A nanobody against a DUF4286 family protein

A helical tryptophan, met by all three CDR loops of the starting nanobody, is the most distinctive residue of this site on the target, a DUF4286 family protein from Bacteroidota. Every structure and effect described here is a computational prediction, not a measurement.

Target sequence: MYIYNVTINIDETIHQEWLVWIENHIREMLATGRFLSARLIQVLVEEETGGVTYSIQYTADSRKSF

Starting nanobody: QVQLVESGGGSVQAGGSLRLSCAASGSTVSNLILGWYRQAPGKQRELVAAIFNDGRTHYADFVKGRFTISRDNAKNTVYLQMNSLKPEDTAVYYCKAYDHSALGSPGRGDYWGQGTQVTVSS

Predicted structure:
């Protein structure tokens, strides 16, 4: 089992728009059949640029599913 | 990995216009969310405008219709058209990319350019 992670810092002013966008993006990624599941996790850190940091994680049973 | 190169900055009188360019490599801009940020001396970096891969745009309140973000997929480039410039727009402008599909490279999916200086004199 493999976990693919992308960590992204999102500016506060586009945060809510991005949440709508990322929900759809995750749905599209799962619809490819390459991944078993996905998680959207807020990372509780303060970054120099401000904003909100998220980790987007996908599980897969093979690297070649990717 | 995404690389971003900004250009088009410079000095201009208040009321003038500039067009900033952000050329991307390592991914196509049609797969990215891209934003323009700015940082004035002694201030925090702040979002100016963003364009989502589906074409939706967002502008900071201070833009007030003066700036337009756009994307040219054929040139793999994002633009910021800045009109009616004011001295308070003086800053270094940075391009930022958000690559949500970089799943073969664990770690950060956001990338910054080097910045381009914009100076607006009264």
């Amino acid at each position: 089992m493999y976990i693919y992670n992308v960590t992204i810092n999102i500016d506060e002013t586009i945060h809510q728009e991005w949440l709508v966008w990322i929900e759809n993006h995750i749905r599209e990624m799962l619809a490819t059949g390459r991944f078993l599941s996905a998680r959207l996790i807020q990372v509780l850190v303060e970054e120099e640029t401000g904003g909100v940091t998220y980790s987007i994680q996908y599980t897969a049973d093979s690297r070649k599913s990717f | 990995q995404v690389q971003l190169v900004e250009s088009g900055g410079g000095s201009v009188q208040a009321g003038g216009s500039l067009r900033l360019s952000c050329a991307a490599s390592g991914s196509t801009v049609s797969n990215l969310i891209l934003g323009w940020y700015r940082q004035a001396p002694g201030k925090q970096r702040e979002l100016v405008a963003a364009i989502f891969n589906d074409g939706r745009t967002h502008y900071a309140d201070f833009v007030k219709g003066r700036f337009t973000i756009s994307r040219d997929n054929a040139k793999n480039t994002v633009y910021l058209q800045m009109n009616s410039l004011k001295p308070e727009d003086t800053a270094v402008y940075y391009c930022k990319a958000y690559d949500h599909s970089a799943l073969g490279s664990p770690g950060r999916g956001d990338y910054w350019g080097q910045g381009t200086q914009v100076t607006v004199s009264s």

Numbering is sequential along each chain and follows no antibody scheme. The tryptophan, target W21, is touched by binder I33 (CDR1), F52 and N53 (CDR2), and H100 (CDR3). CDR3 also hydrogen bonds to the backbone of a target strand at T7 and N9. Each variant is made from the best design so far, called the reference, and its mutations are kept only if it becomes the new reference.

A50K puts lysine in place of a CDR2 alanine that rests against target I14. Relative to the reference, it seems to strongly disfavor complex formation. No reliable binding pose emerges, perhaps because a long, charged side chain fits poorly beside the nonpolar isoleucine.

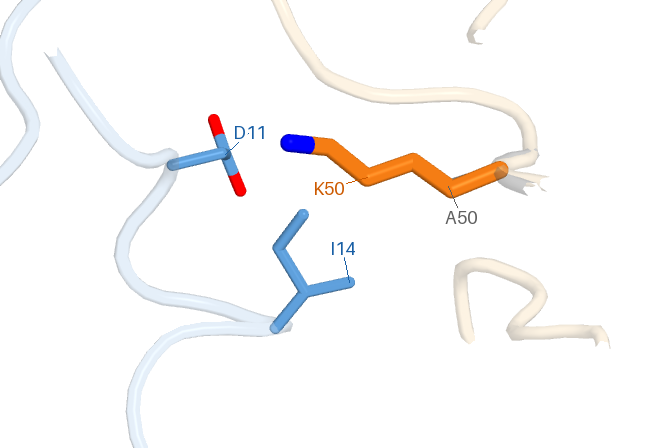
A50K laid onto the reference pose, with the old side chain gray, the new one orange and target D11 and I14 blue. Dashes in these pictures mark polar contacts in a single prediction; the text goes by what most predictions agree on, which may be fewer bonds.

G104D changes a CDR3 glycine that has no consistent target contact. With this mutation, predicted binding improves, and the variant becomes the reference. The aspartate lies against target Y4, so the gain may come from adding contact where there was no side chain.

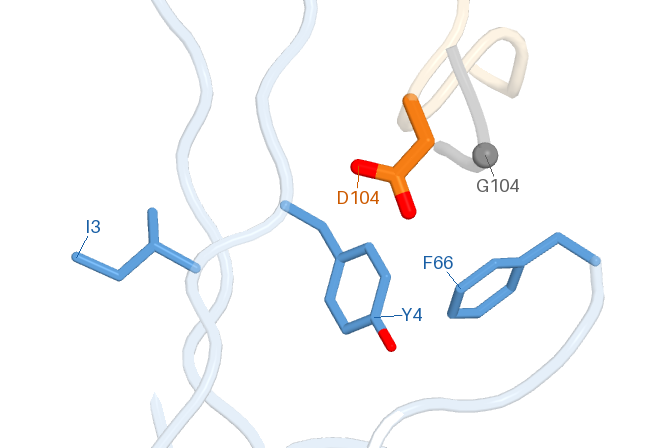
G104D with target I3, Y4 and F66.

F52L and G109N alter a CDR2 ring that touches target E17, W18 and W21, and a CDR3 glycine whose backbone pairs with target T7. The variant is predicted to perform far worse than the reference. Its placement is uncertain. Leucine may cover the tryptophans less well, or asparagine may disturb the loop beside the strand.

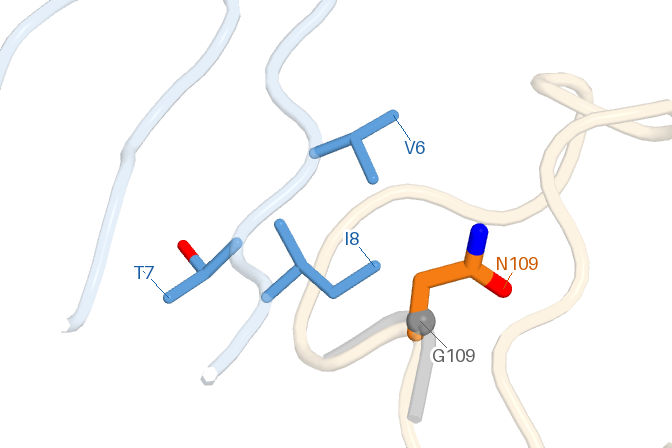
G109N with target V6, T7 and I8.

N53D puts a charge on the CDR2 residue that leans on and hydrogen bonds to target W21. Swapping it in is expected to give a much weaker binder. Aspartate keeps both interactions, although binder F52 loses target W18. The contacts explain little, but a negative charge may be costly against the tryptophan ring.

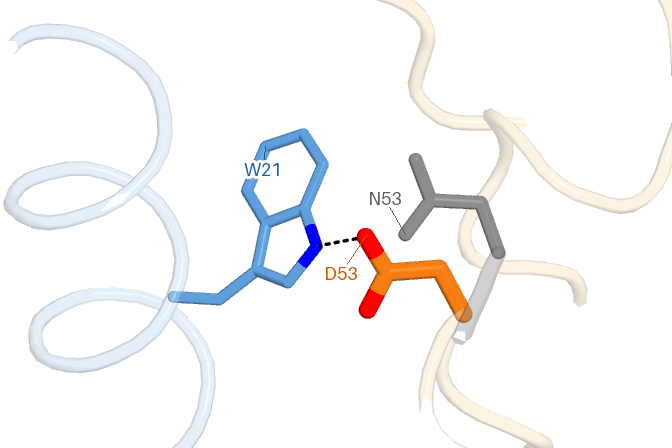
N53D beside target W21.

A50L and G109Y enlarge the alanine on target I14 and the glycine paired with target T7. Together they leave the nanobody a far weaker predicted binder. The model finds no convincing arrangement for the complex. Crowding is plausible at either position, and would agree with A50K.

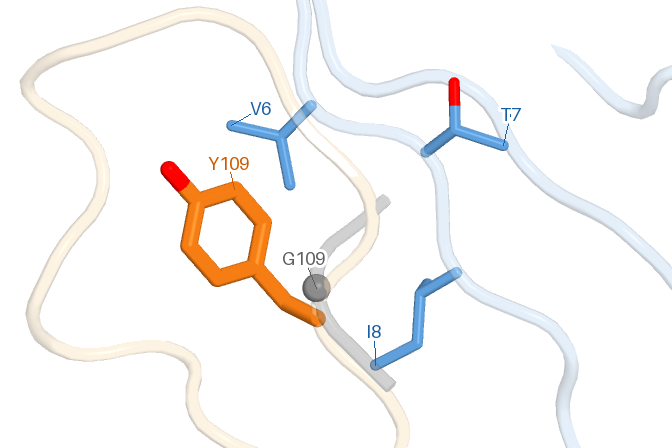
G109Y with target V6, T7 and I8.

I33L moves a methyl branch in the CDR1 residue that contacts target W21. Predicted affinity falls sharply, and the nanobody has no dependable pose. The side chains are alike in size and hydrophobicity, which suggests that isoleucine's particular shape matters here.

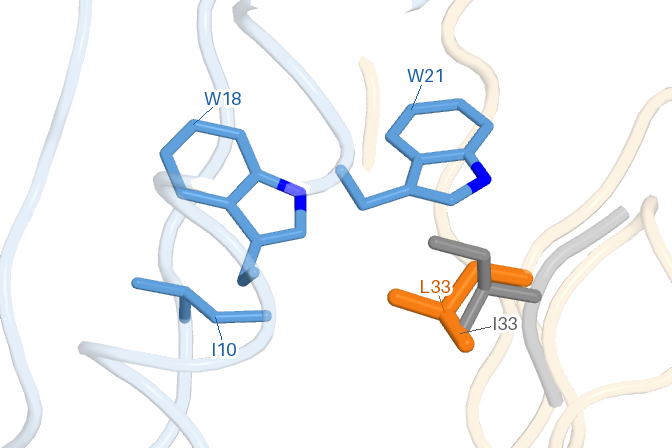
I33L with target I10, W18 and W21.

F52Y adds a hydroxyl to the ring on target E17, W18 and W21, while N53G removes the side chain bonded to W21. Compared with the reference, the pair appears to work heavily against complex formation. The binder cannot be placed with confidence. A buried hydroxyl, a lost hydrogen bond or a looser CDR2 could each contribute.

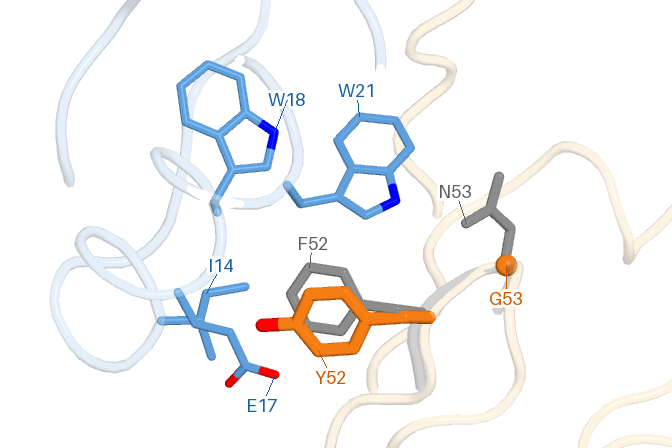
F52Y and N53G laid onto the reference pose, with target I14, E17, W18 and W21.

Y98F and G107Y change a CDR3 tyrosine lying on target I8 and I10 and a glycine that hydrogen bonds through its backbone to target T7. Modelled binding suffers badly. F98 still reaches both isoleucines, whereas Y107 loses the hydrogen bonding and only grazes target N5, V6 and T7. Disrupted strand pairing is the likelier cause, though neither mutation is tested alone.

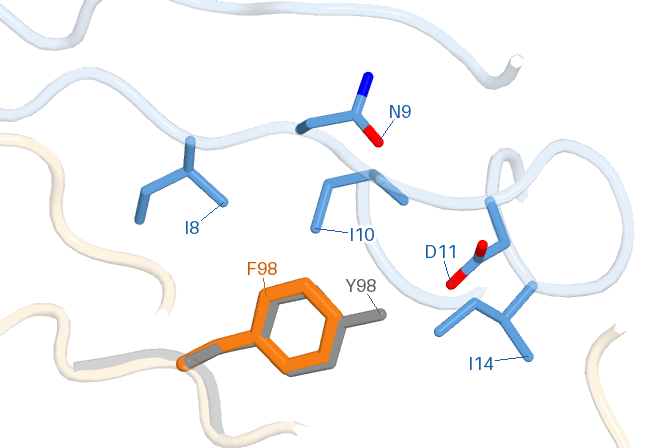
Y98F with target I8, N9 and I10.

N53T and P106G replace the asparagine bonded to target W21 and a CDR3 proline with no lasting target contact. Against the target, this variant is predicted to perform better, and it becomes the reference. T53 keeps the packing and hydrogen bond on W21, and G106 brushes target N5. Binder L47 gains target I14 and binder D104 gains target F66, while binder G107 gives up some hydrogen bonding to T7 but stays paired with its backbone. A compact, neutral threonine or a more flexible CDR3 may let the interface settle.

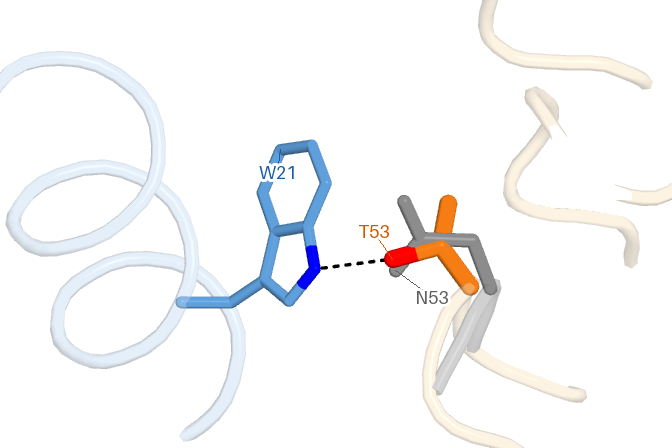
N53T beside target W21.

R56L replaces a CDR2 arginine that only skims target E17 and W21. The swap is expected to leave a much weaker binder. Leucine makes no stable contact, and binder L47, L103 and D104 lose target I14, N5 and F66, respectively. Arginine may supply a useful attraction to the acidic E17 even without close packing.

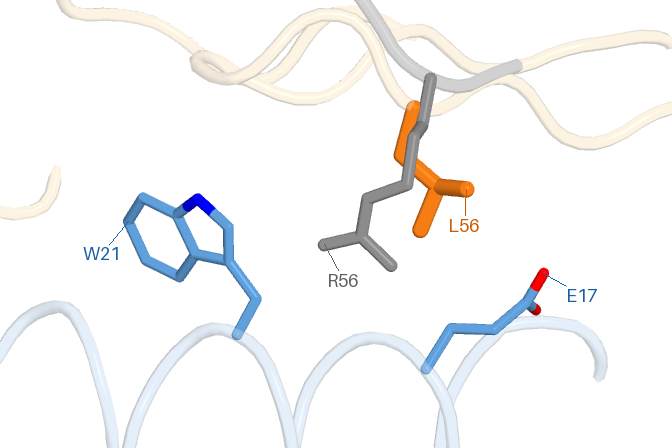
R56L with target E17 and W21.

H58N and G107H alter the CDR2 histidine on target I14 and the glycine paired with target T7. They leave the design a weaker binder in the prediction. N58 holds I14 and hydrogen bonds to target E17, and binder L47 gains target T13. However, H107 loses the backbone pairing, and binder L103 loses target N5 and F66. As with G107Y, a bulky side chain may displace the loop.

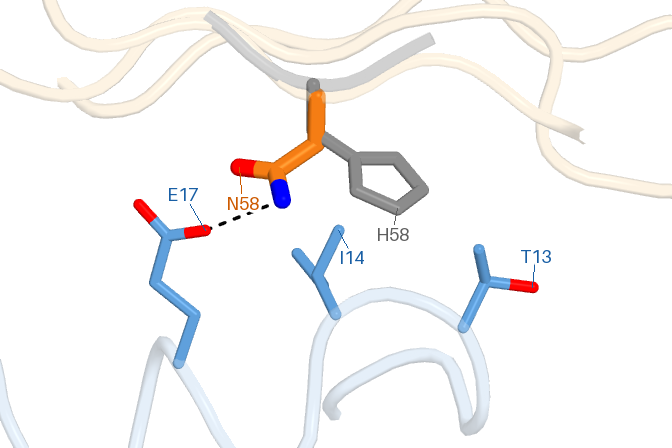
H58N with target T13, I14 and E17.

R56Y and R108S remove the arginine near target E17 and W21 and a CDR3 arginine that lies on target T7 and forms a salt bridge with E47. Computed affinity drops steeply, and no trustworthy pose remains. Both mutations take positive charge away from target glutamates, a possible cause that cannot be apportioned between them.

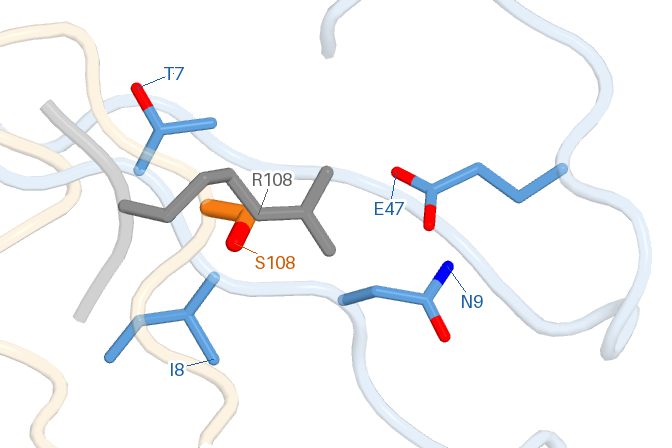
R108S laid onto the reference pose, with target T7, I8, N9 and E47.

D99E lengthens a CDR3 aspartate in marginal contact with target V6 and I8. Relative to the reference, it seems to make complex formation much less favorable. Glutamate touches the same residues just as lightly, but binder L47, L103 and W112 lose target I14, N5 and T49, respectively. The local contacts do not explain the result, so aspartate may instead help shape the loop.

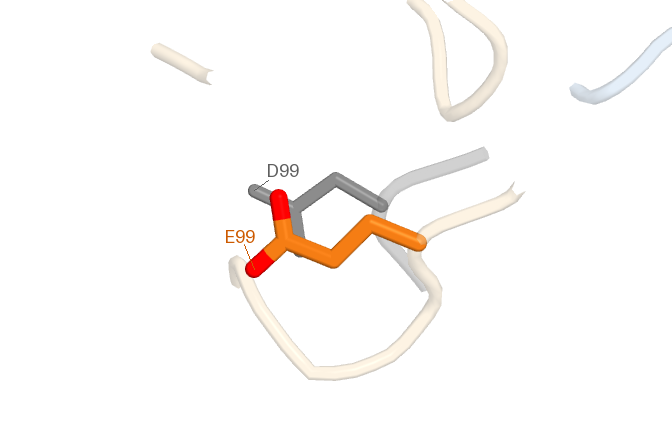
D99E, with no target residue close enough to be drawn.

T53S trims the threonine on target W21, and K96N shortens a CDR3 lysine that hydrogen bonds to the backbone of target N9. Here predicted binding suffers greatly. S53 keeps its hydrogen bond but loses its packing. N96 falls out of contact, binder Y98 bonds to N9 instead, and packing on target I14, N5 and F66 thins elsewhere. Threonine's methyl group and lysine's reach may both matter.

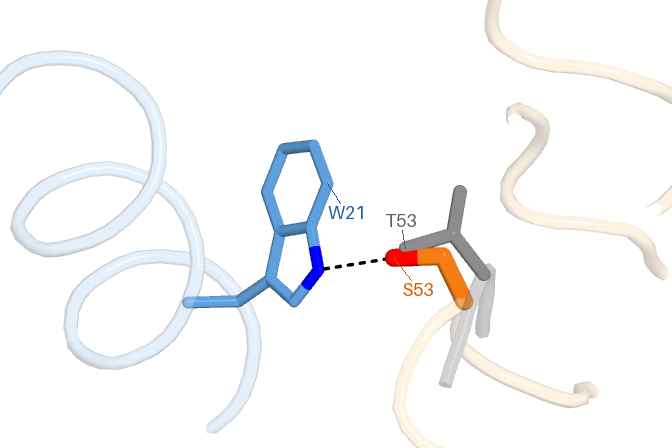
T53S beside target W21.

L103P and G109Q change a CDR3 leucine nestled among target Y4, N5, V6, Y58 and F66, and a glycine paired with target T7. In the model, the variant performs far worse than the reference. P103 contacts only target M29 and Y58, while Q109 keeps the backbone bond and adds packing on target V6 and I8. This points toward proline, which probably fills the hydrophobic patch poorly and constrains the loop, but it does not clear glutamine.

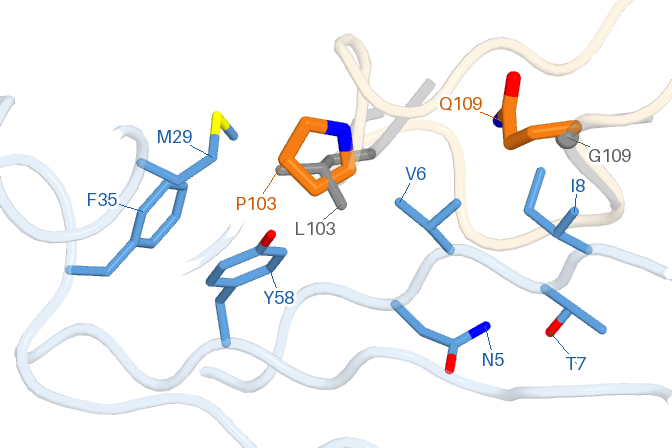
L103P and G109Q with target V6, T7, I8, M29 and Y58.

K96Y and L103G replace the lysine bonded to target N9 and that same leucine in the patch around target Y4 and Y58. Introducing both is predicted to weaken binding greatly. Y96 hardly reaches target I14, and G103 only brushes target Y4 and F66. New hydrogen bonds from binder Y37 to target D11, and from binder Y98 to target N9 and D11, apparently cannot offset the losses.

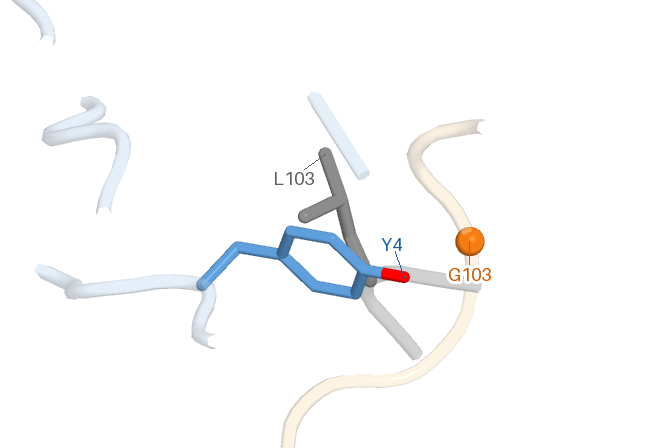
L103G near target Y4, with the old binder laid onto the new pose.

I33L and R108H change the isoleucine on target W21 and the arginine on target T7 and E47. The combination leaves a far weaker predicted binder. L33 loses W21 and just grazes target W18, while H108 loses the salt bridge and scarcely meets T7. Because I33L is already damaging alone in an earlier reference, the cost of R108H is uncertain.

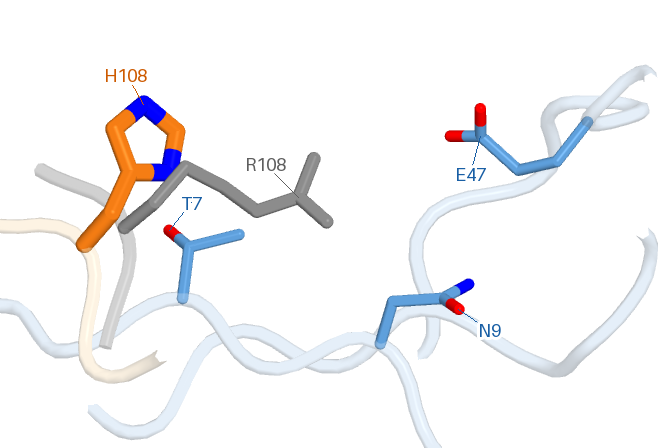
R108H with target T7, N9 and E47.

Y98L and S101D replace the tyrosine on target I8 and I10 and a CDR3 serine in faint contact with target H25. Predicted affinity rises, and the variant becomes the reference. L98 retains I8 but not I10, and D101 hydrogen bonds to H25. Binder H100 and D110 stop packing against H25 and I8, respectively. A carboxylate is a good partner for histidine and may outweigh those losses, though leucine could also contribute.

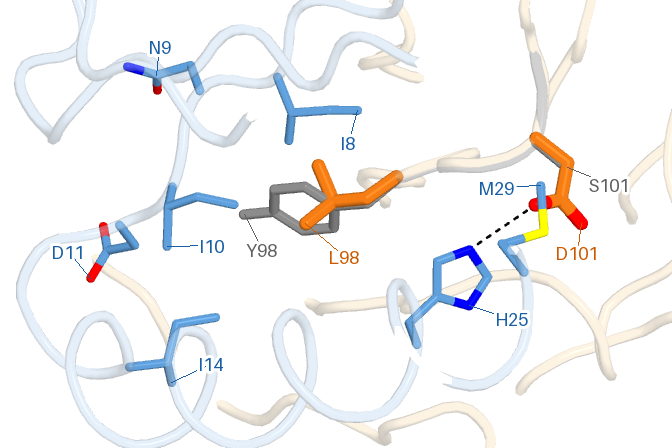
Y98L and S101D with target I8, I10 and H25.

This last reference is the best design overall. It carries N53T, Y98L, S101D, G104D and P106G, has a confidently modelled interface, and is predicted to bind far better than the starting nanobody.

Final sequence: QVQLVESGGGSVQAGGSLRLSCAASGSTVSNLILGWYRQAPGKQRELVAAIFTDGRTHYADFVKGRFTISRDNAKNTVYLQMNSLKPEDTAVYYCKALDHDALDSGGRGDYWGQGTQVTVSS

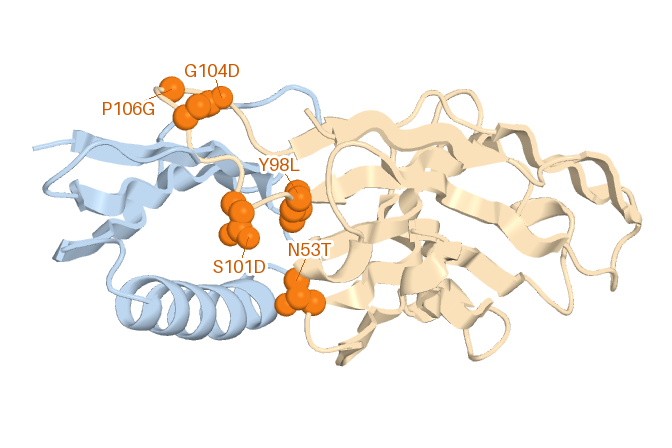
The final complex, with the target pale blue, the binder pale orange and the side chains that differ from the start as orange spheres.

Around target W18 and W21, the predictions favor closely fitted, uncharged binder side chains: isoleucine at 33, phenylalanine at 52 and a residue such as threonine at 53 that both packs and hydrogen bonds. Binder H100 contacts both tryptophans but is never varied. Along the target strand, the favored design pairs G107 and G109 with T7, bonds K96 and D110 to the N9 backbone, and covers I8 with a hydrophobic residue at 98, which need not be aromatic. Binder L103 fills the patch at target Y4, V6 and Y58.

Around this core, the predictions favor binder arginines at 56 and 108 facing target E17 and E47, aspartate at 104 and, in combination with L98, aspartate at 101 facing target H25. They argue against large side chains at binder positions 50 and 107, negative charge at 53 and loss of the leucine at 103, although the evidence at 103 and 107 comes only from paired mutations. Conservative changes also call for caution, since I33L and D99E each carry a large predicted cost on their own.